Q: The target is a DUF4279 domain-containing protein from Actinomycetes, with this sequence: MGSDIVPRLAALVAWSEVQSVEEMSKIAGIAPDISLGKGQIRSGSIVSIPAKESSWKIREFGDREVPLEEVIDRLFVRVFRMRESFIALREAGCEITLELVQWMSESDPHGPGFHLDAGMLHFLAEIDAEVDVDLYLD

The starting binder is this nanobody: QVQLQESGGGLVQAGGSLRLSCVASGRISSSAIMVWFRQAPGKERKFVAAIYYRATDYAESVKGRFTISRDNAKNTVHLQMNSLKPEDTAVYYCHSVDLARDVEYWGKGTQVTVSS

Modelled complex:
């Protein structure tokens, strides 16, 4: 049984209440790393509630030894080249979110912070993105 | 204004190696993305590799064979190309993108020719 937590996650996510994930991929001109269509149920969920929106994600992961800041850098070296894809998704009415996740433990209860440089902020503003940060303590 | 100049191209036999360099005439921000593209005759320009801080990304066709690196102190980016194949034949371009300042620069390119 896989009970391991993914301690560091950074993802750039497009959301749509009207587009299918296939339509979103066509608009973007690229495939996502992961997606979930409106009306589908997340794999492995104990709650059988269909998704209210399609989600379309480019994402990076790290274990506890990797600072979240480094995971963010790995995401952005990829997504900077996808600027036109995310602009097209935004122009098609998708909502864009930068999702950041950090899990902390008793051995690292304060966790490292993270940094968004001016180029990252300019990029996010250009695609009208919001930032959603989830911090957890196991 | 920053000017980018590539060097290190040339003719090499399949299986061989080349190391490309891209030298900037001025200071490039540490937050700039440095990218290598290539363009074969009659084809569209294609992404090869990018570096942003220490994070790297590669086109699938070059993963494991090419390594991008940079030396900010020398305003230089390198592309180490190993296990070269005839399909790697192209003009290789260096590209710098600074989104915060809304500027980008292109080099003039260097020819790489891989003979079978």
């Amino acid at each position: 049984m896989g009970s391991d937590i993914v301690p560091r996650l950074a993802a750039l996510v497009a959301w749509s209440e009207v587009q299918s994930v296939e339509e979103m991929s066509k608009i973007a001109g690229i495939a996502p790393d992961i997606s979930l269509g409106k009306g589908q149920i997340r794999s492995g969920s104990i709650v059988s509630i269909p998704a209210k929106e399609s989600s379309w994600k480019i994402r990076e992961f790290g274990d506890r030894e990797v600072p979240l800041e480094e995971v963010i850098d790995r995401l952005f070296v990829r997504v900077f080249r996808m600027r036109e894809s995310f602009i097209a998704l935004r122009e098609a009415g998708c909502e864009i979110t930068l999702e950041l996740v950090q899990w902390m433990s008793e051995s690292d209860p304060h966790g490292p912070g993270f940094h968004l440089d001016a180029g990252m902020l300019h990029f996010l503003a250009e695609i009208d993105a919001e930032v959603d940060v989830d911090l957890y303590l196991d | 204004q920053v000017q980018l100049q590539e060097s290190g191209g040339g003719l090499v036999q399949a299986g061989g190696s080349l190391r490309l360099s891209c030298v900037a005439s001025g200071r490039i921000s540490s937050s700039a993305i440095m990218v290598w593209f290539r363009q074969a005759p009659g084809k569209e320009r294609k992404f090869v590799a990018a570096i942003y801080y220490r994070a790297t990304d590669y086109a699938e066709s070059v993963k494991g064979r090419f390594t991008i690196s940079r030396d900010n102190a020398k305003n230089t980016v390198h592309l180490q190309m190993n296990s070269l194949k005839p399909e790697d034949t192209a003009v290789y371009y260096c590209h710098s993108v600074d989104l915060a300042r809304d500027v980008e620069y292109w080099g003039k390119g260097t020819q790489v020719t891989v003979s079978s």

A: Every structure and outcome here comes from computational prediction, not from measurement.

Q: Numbering each chain sequentially, what does R54->N do in the binder's CDR2?

A: R54 only grazes target E70, yet predicted affinity falls sharply. The variant has no reliable placement on the target. Losing a positive charge near an acidic residue may matter, but so faint a contact hardly explains the size of the drop.

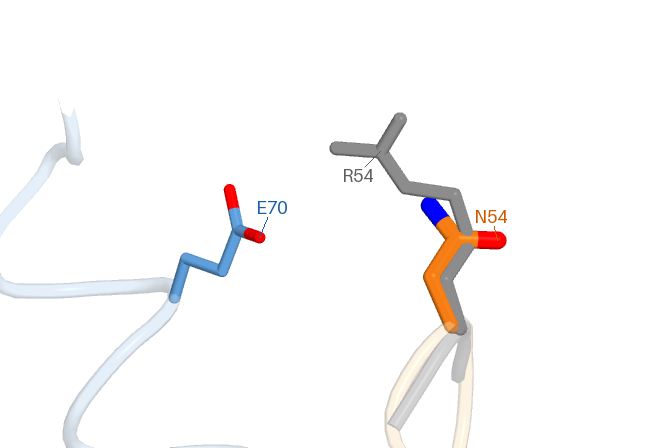
R54->N is overlaid on the reference pose near target E70, with the old side chain gray, the new one orange and target residues blue. Only one of the repeated predictions is pictured each time, with dashes for its possible hydrogen bonds; a bond that most other predictions lack is treated as absent in the text.

Q: What about D57->K, in the same loop?

A: D57 rests against target V77 and R78 and forms a salt bridge with R81. The change brings a large fall in predicted affinity, and the pose becomes uncertain. Lysine probably turns attraction to those arginines into repulsion.

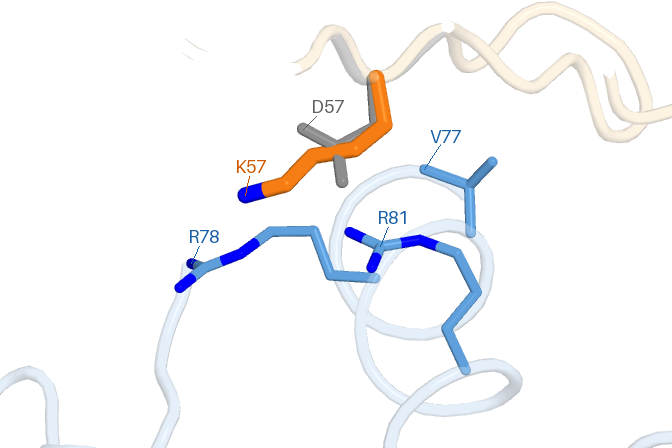
D57->K is overlaid on the reference pose beside target V77, R78 and R81.

Q: And I33->L, in CDR1?

A: I33 lies against target F80. With leucine, predicted affinity rises, and this variant becomes the reference. L33 meets target V77 instead, suggesting that the same hydrophobic bulk, branched differently, fits this helix better.

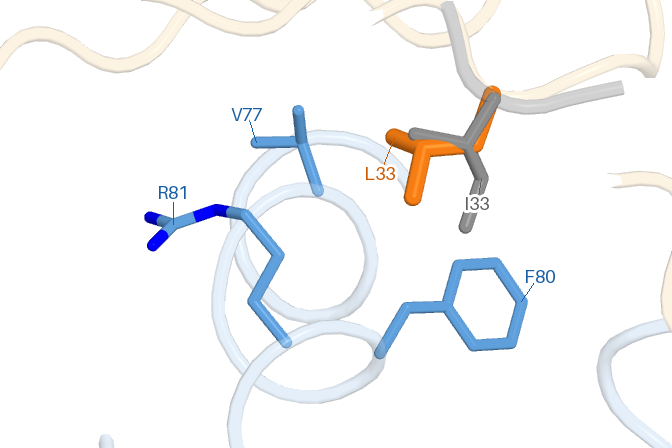
I33->L is shown with target V77, F80 and R81.

Q: How does A55->W fare in CDR2?

A: A55 nestles against target D73, R74 and V77. Predicted affinity falls steeply. Tryptophan keeps those neighbours, reaches target E70 and hydrogen-bonds to D73, but binder L33, Y52 and Y53 lose their packing against target V77, F76 and D117, respectively. The big ring seems to gain its contacts at the expense of the surrounding fit.

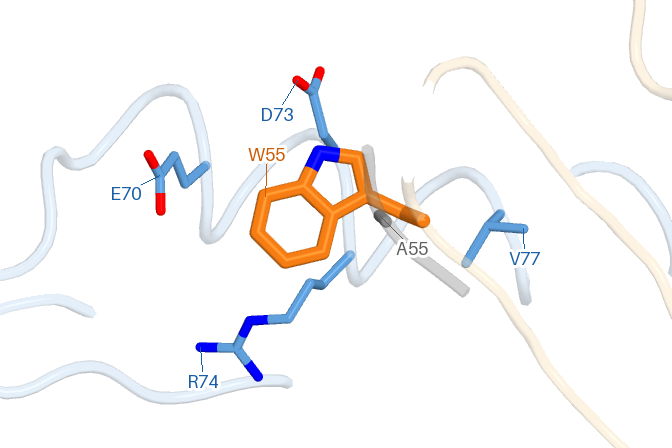
A55->W is shown with target E70, D73, R74 and V77.

Q: What happens with D57->Y?

A: This replaces the aspartate that pairs with target R81 and touches V77 and R78. Predicted affinity falls a long way, and no dependable pose emerges. A neutral ring presumably cannot stand in for the charge pair.

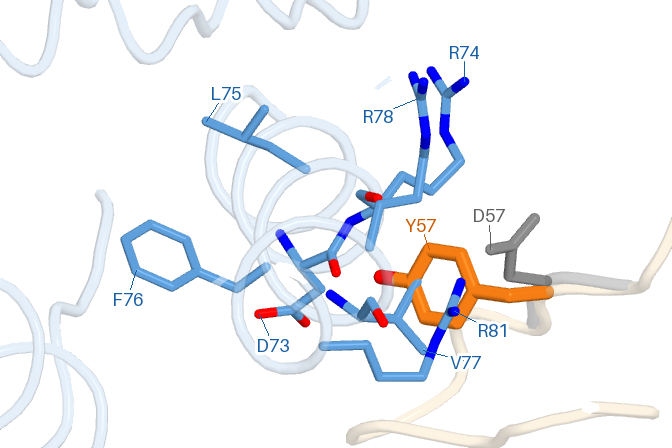
D57->Y is overlaid on the reference pose near target V77, R78 and R81.

Q: In CDR3, what does L99->F do?

A: In the reference, L99 contacts target F80 and F123. Predicted affinity rises, so the change is kept alongside L33. F99 holds both contacts, adds target G119 and makes a backbone hydrogen bond to H122, a bond the starting design also has. Its broad ring likely suits the two target phenylalanines.

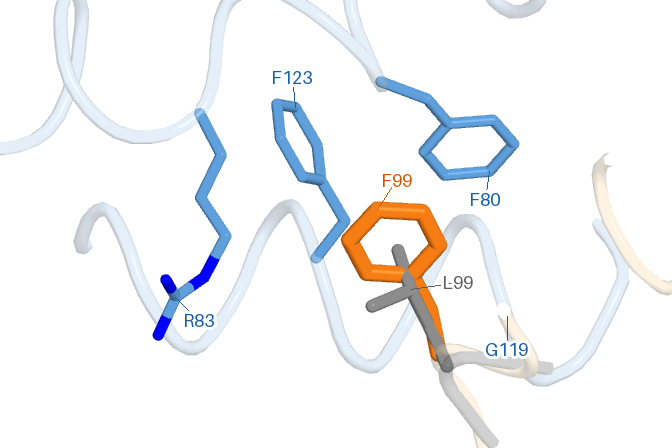
L99->F is shown with target F80, R83, G119 and F123.

Q: What about L33->S?

A: L33 leans on target V77. Serine sends predicted affinity far down and leaves the binder's position unresolved. A short, polar side chain is probably a poor partner for this hydrophobic patch.

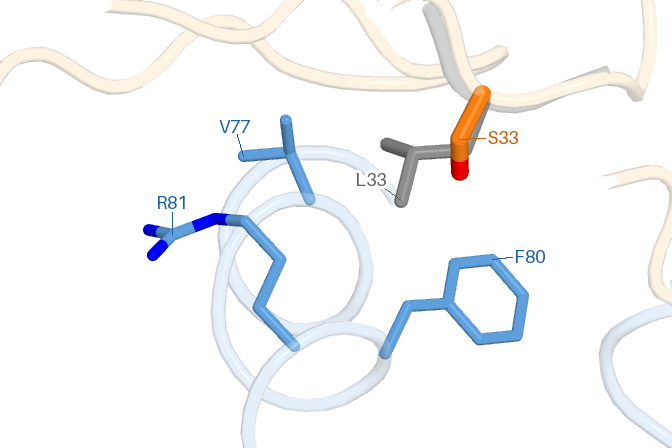
L33->S is overlaid on the reference pose beside target V77, F80 and R81.

Q: And D57->W?

A: D57 still sits against target V77 and R78, bridging to R81. Predicted affinity falls heavily, with no trustworthy pose. Tryptophan offers more surface, but that apparently cannot make up for the missing negative charge.

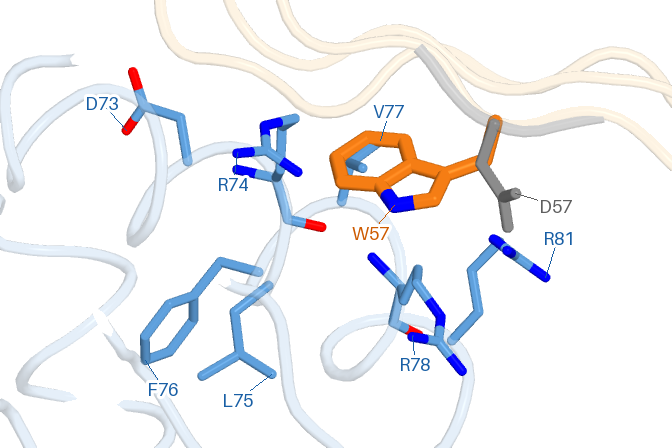
D57->W is overlaid on the reference pose near target V77, R78 and R81.

Q: What does A50->W do in CDR2?

A: A50 is just within reach of target V77 and R81. There is a large fall in predicted affinity, and the variant cannot be placed with confidence. The space beside the helix may be too tight for tryptophan.

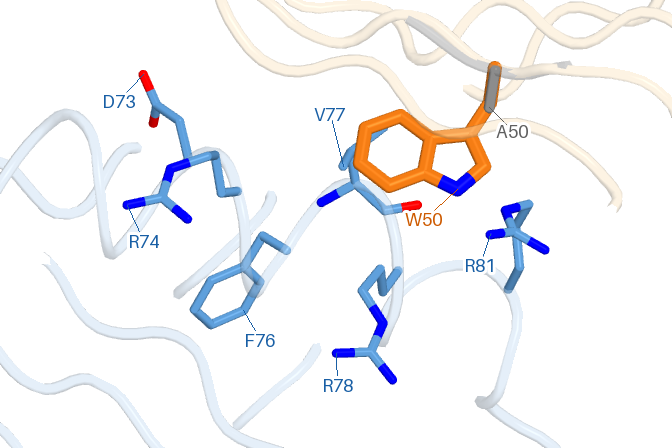
A50->W is overlaid on the reference pose near target V77, R78 and R81.

Q: How does D57->Y behave now that the binder carries F99?

A: The aspartate has the same target partners, V77, R78 and R81. Predicted affinity again falls sharply. The binder shifts, and Y57 touches only target R78, which suggests that the salt bridge helps hold the pose.

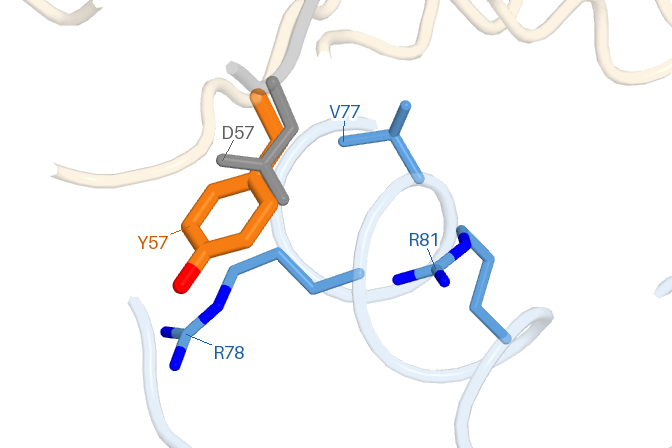
D57->Y is shown with target V77, R78 and R81.

Q: What about I51->F, also in CDR2?

A: I51 merely brushes target V77. Predicted affinity falls. F51 is just as marginal, while binder Y53 gains contact with target D73, and binder R54 meets target E70 and forms a salt bridge with D73. These gains do not explain the decline.

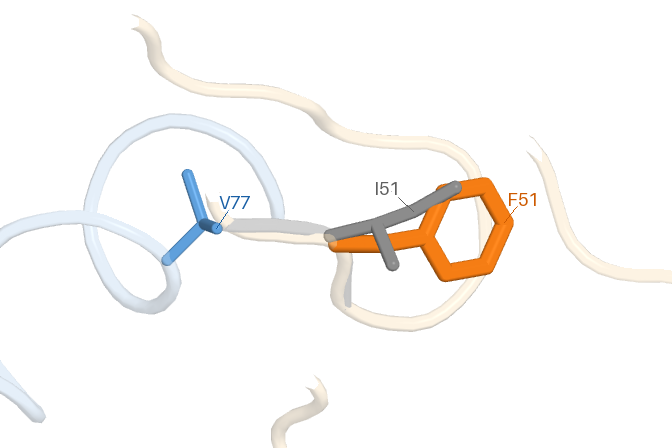
I51->F is shown with target V77.

Q: What comes of F99->Y?

A: F99 lies against target F80, G119 and F123, with its backbone bond to H122. Predicted affinity is essentially unchanged, and the reference keeps F99. Tyrosine gives up target F123, retains the rest and adds a hydrogen bond to the backbone of F80, so gain and loss may cancel.

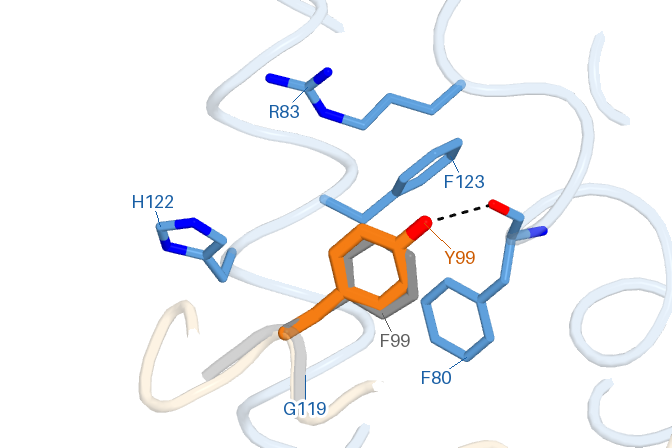
F99->Y is shown with target F80, R83, G119, H122 and F123.

Q: And L33->A?

A: This trims the leucine that touches target V77. Predicted affinity falls steeply. A33 only skims target F80, and binder D57 also loses target V77. Binder R54 gains a salt bridge to target E70 and binder F99 reaches target R83, but these seem not to offset the lost packing. As with serine, the side chain is probably too small.

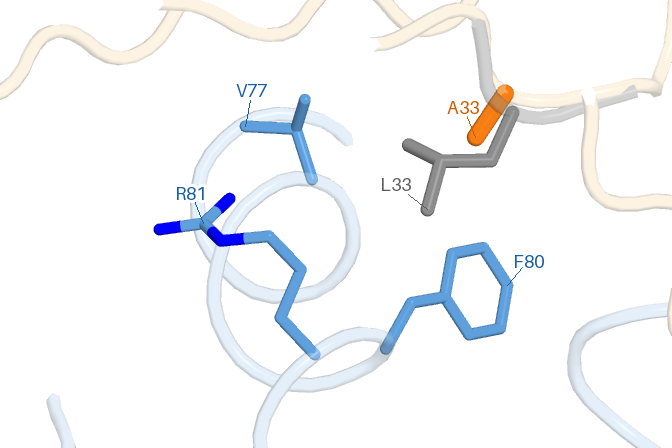
L33->A is shown with target V77, F80 and R81.

Q: What does Y53->K do in CDR2?

A: Y53 touches target D117 and hydrogen-bonds to it. Predicted affinity rises, and K53 joins L33 and F99 in the reference. Lysine forms salt bridges with both target D73, on a helix, and D117, in a loop. Pairing with two acids likely outweighs the contact lost between binder Y52 and target F76.

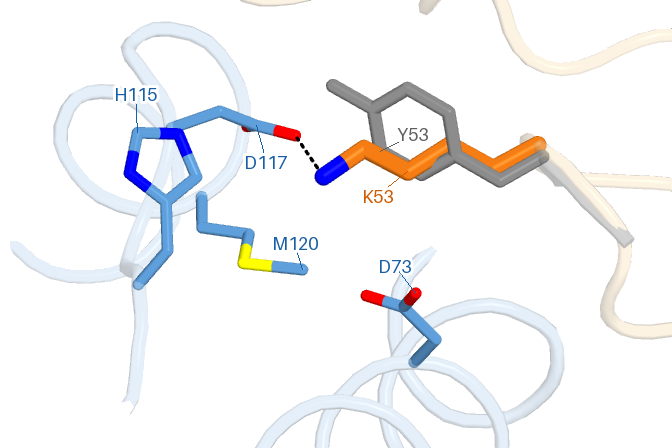
Y53->K is shown with target D73, H115, D117 and M120.

Q: With K53 in the binder, what does D57->Y do?

A: D57 again contacts target V77 and R78 and pairs with R81. Predicted affinity falls, though less severely than in the earlier backgrounds. Y57 keeps the packing but lacks the salt bridge. Binder K53 may steady the complex enough to soften that loss.

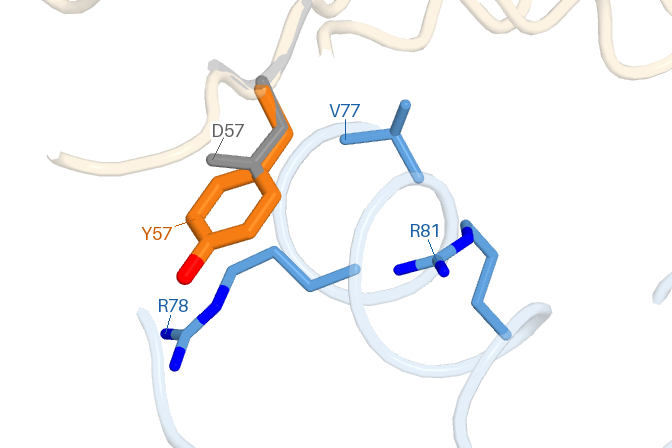
D57->Y is shown beside target V77, R78 and R81.

Q: What about Y52->K, in the same loop?

A: Y52 spans target V77, F80 and M120 and hydrogen-bonds to D117. Here predicted affinity falls. K52 lies against target D73 and F76 and takes over the salt bridges to D73 and D117 from binder K53. Binder L33 gains target F76, and binder V35 and A50 gain target F80, which binder F99 loses. The second lysine seems to compete for the same acids while sacrificing a useful ring.

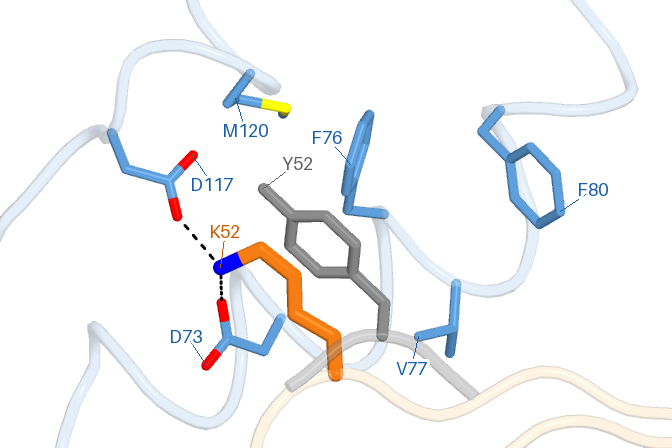
Y52->K is shown with target D73, F76, V77, F80, D117 and M120.

Q: And A50->W on the present reference?

A: A50 still makes only glancing contact with target V77 and R81. Predicted affinity falls a long way. W50 presses against target V77 and the binder moves: its Y52 and K53 pack against target D73, and its T56 makes a backbone hydrogen bond to target R74. Meanwhile binder F47 loses target R81, and binder Y52 loses target F80 and the hydrogen bond to D117. The added bulk probably pushes the binder out of its better fit.

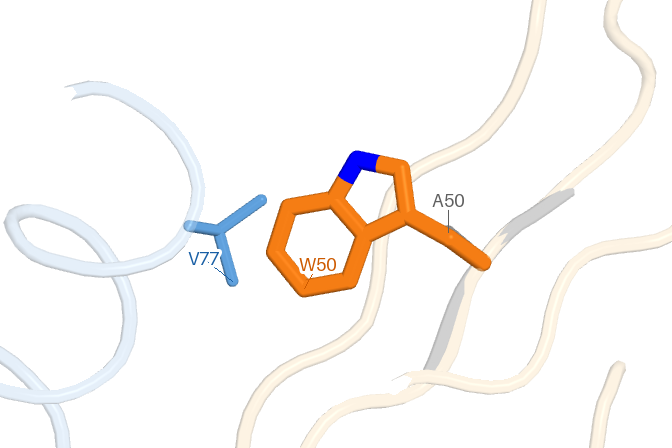
A50->W is shown by target V77, with the old binder overlaid on the new pose.

Q: Which design is best overall?

A: The one carrying I33->L, Y53->K and L99->F has a confidently modelled interface and predicted affinity far above the start: QVQLQESGGGLVQAGGSLRLSCVASGRISSSALMVWFRQAPGKERKFVAAIYKRATDYAESVKGRFTISRDNAKNTVHLQMNSLKPEDTAVYYCHSVDFARDVEYWGKGTQVTVSS

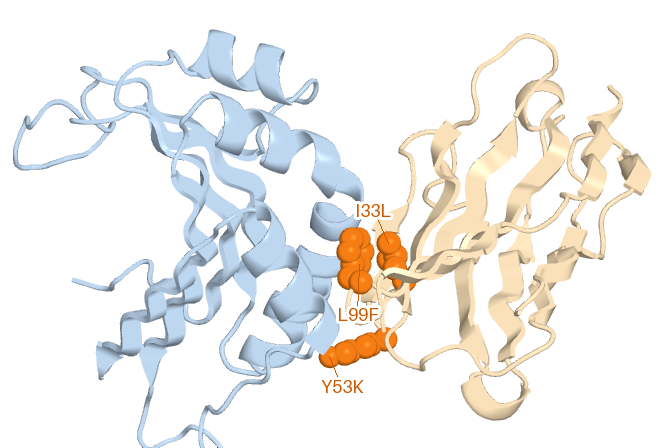
The whole final complex shows the target in pale blue, the binder in pale orange and the changed side chains as orange spheres.

Q: What does this target want from a binder?

A: The predictions favor hydrophobic packing around target V77 and F80, flanked by complementary charges. Leucine at binder position 33 and tyrosine at 52 cover that central patch. An aromatic ring at binder 99, phenylalanine or tyrosine about equally, extends the contact from target F80 to G119. On one flank, binder K53 pairs with target D73 and D117. On the other, binder D57 pairs with target R81, against which binder V35 and F47 also rest.

They also favor keeping alanine at binder positions 50 and 55, where tryptophan appears to crowd the helix, and keeping binder I51 and R54, although the contacts do not clearly say why. The other changes to avoid are shrinking binder position 33, removing the acid at 57 and trading the ring at 52 for a second lysine.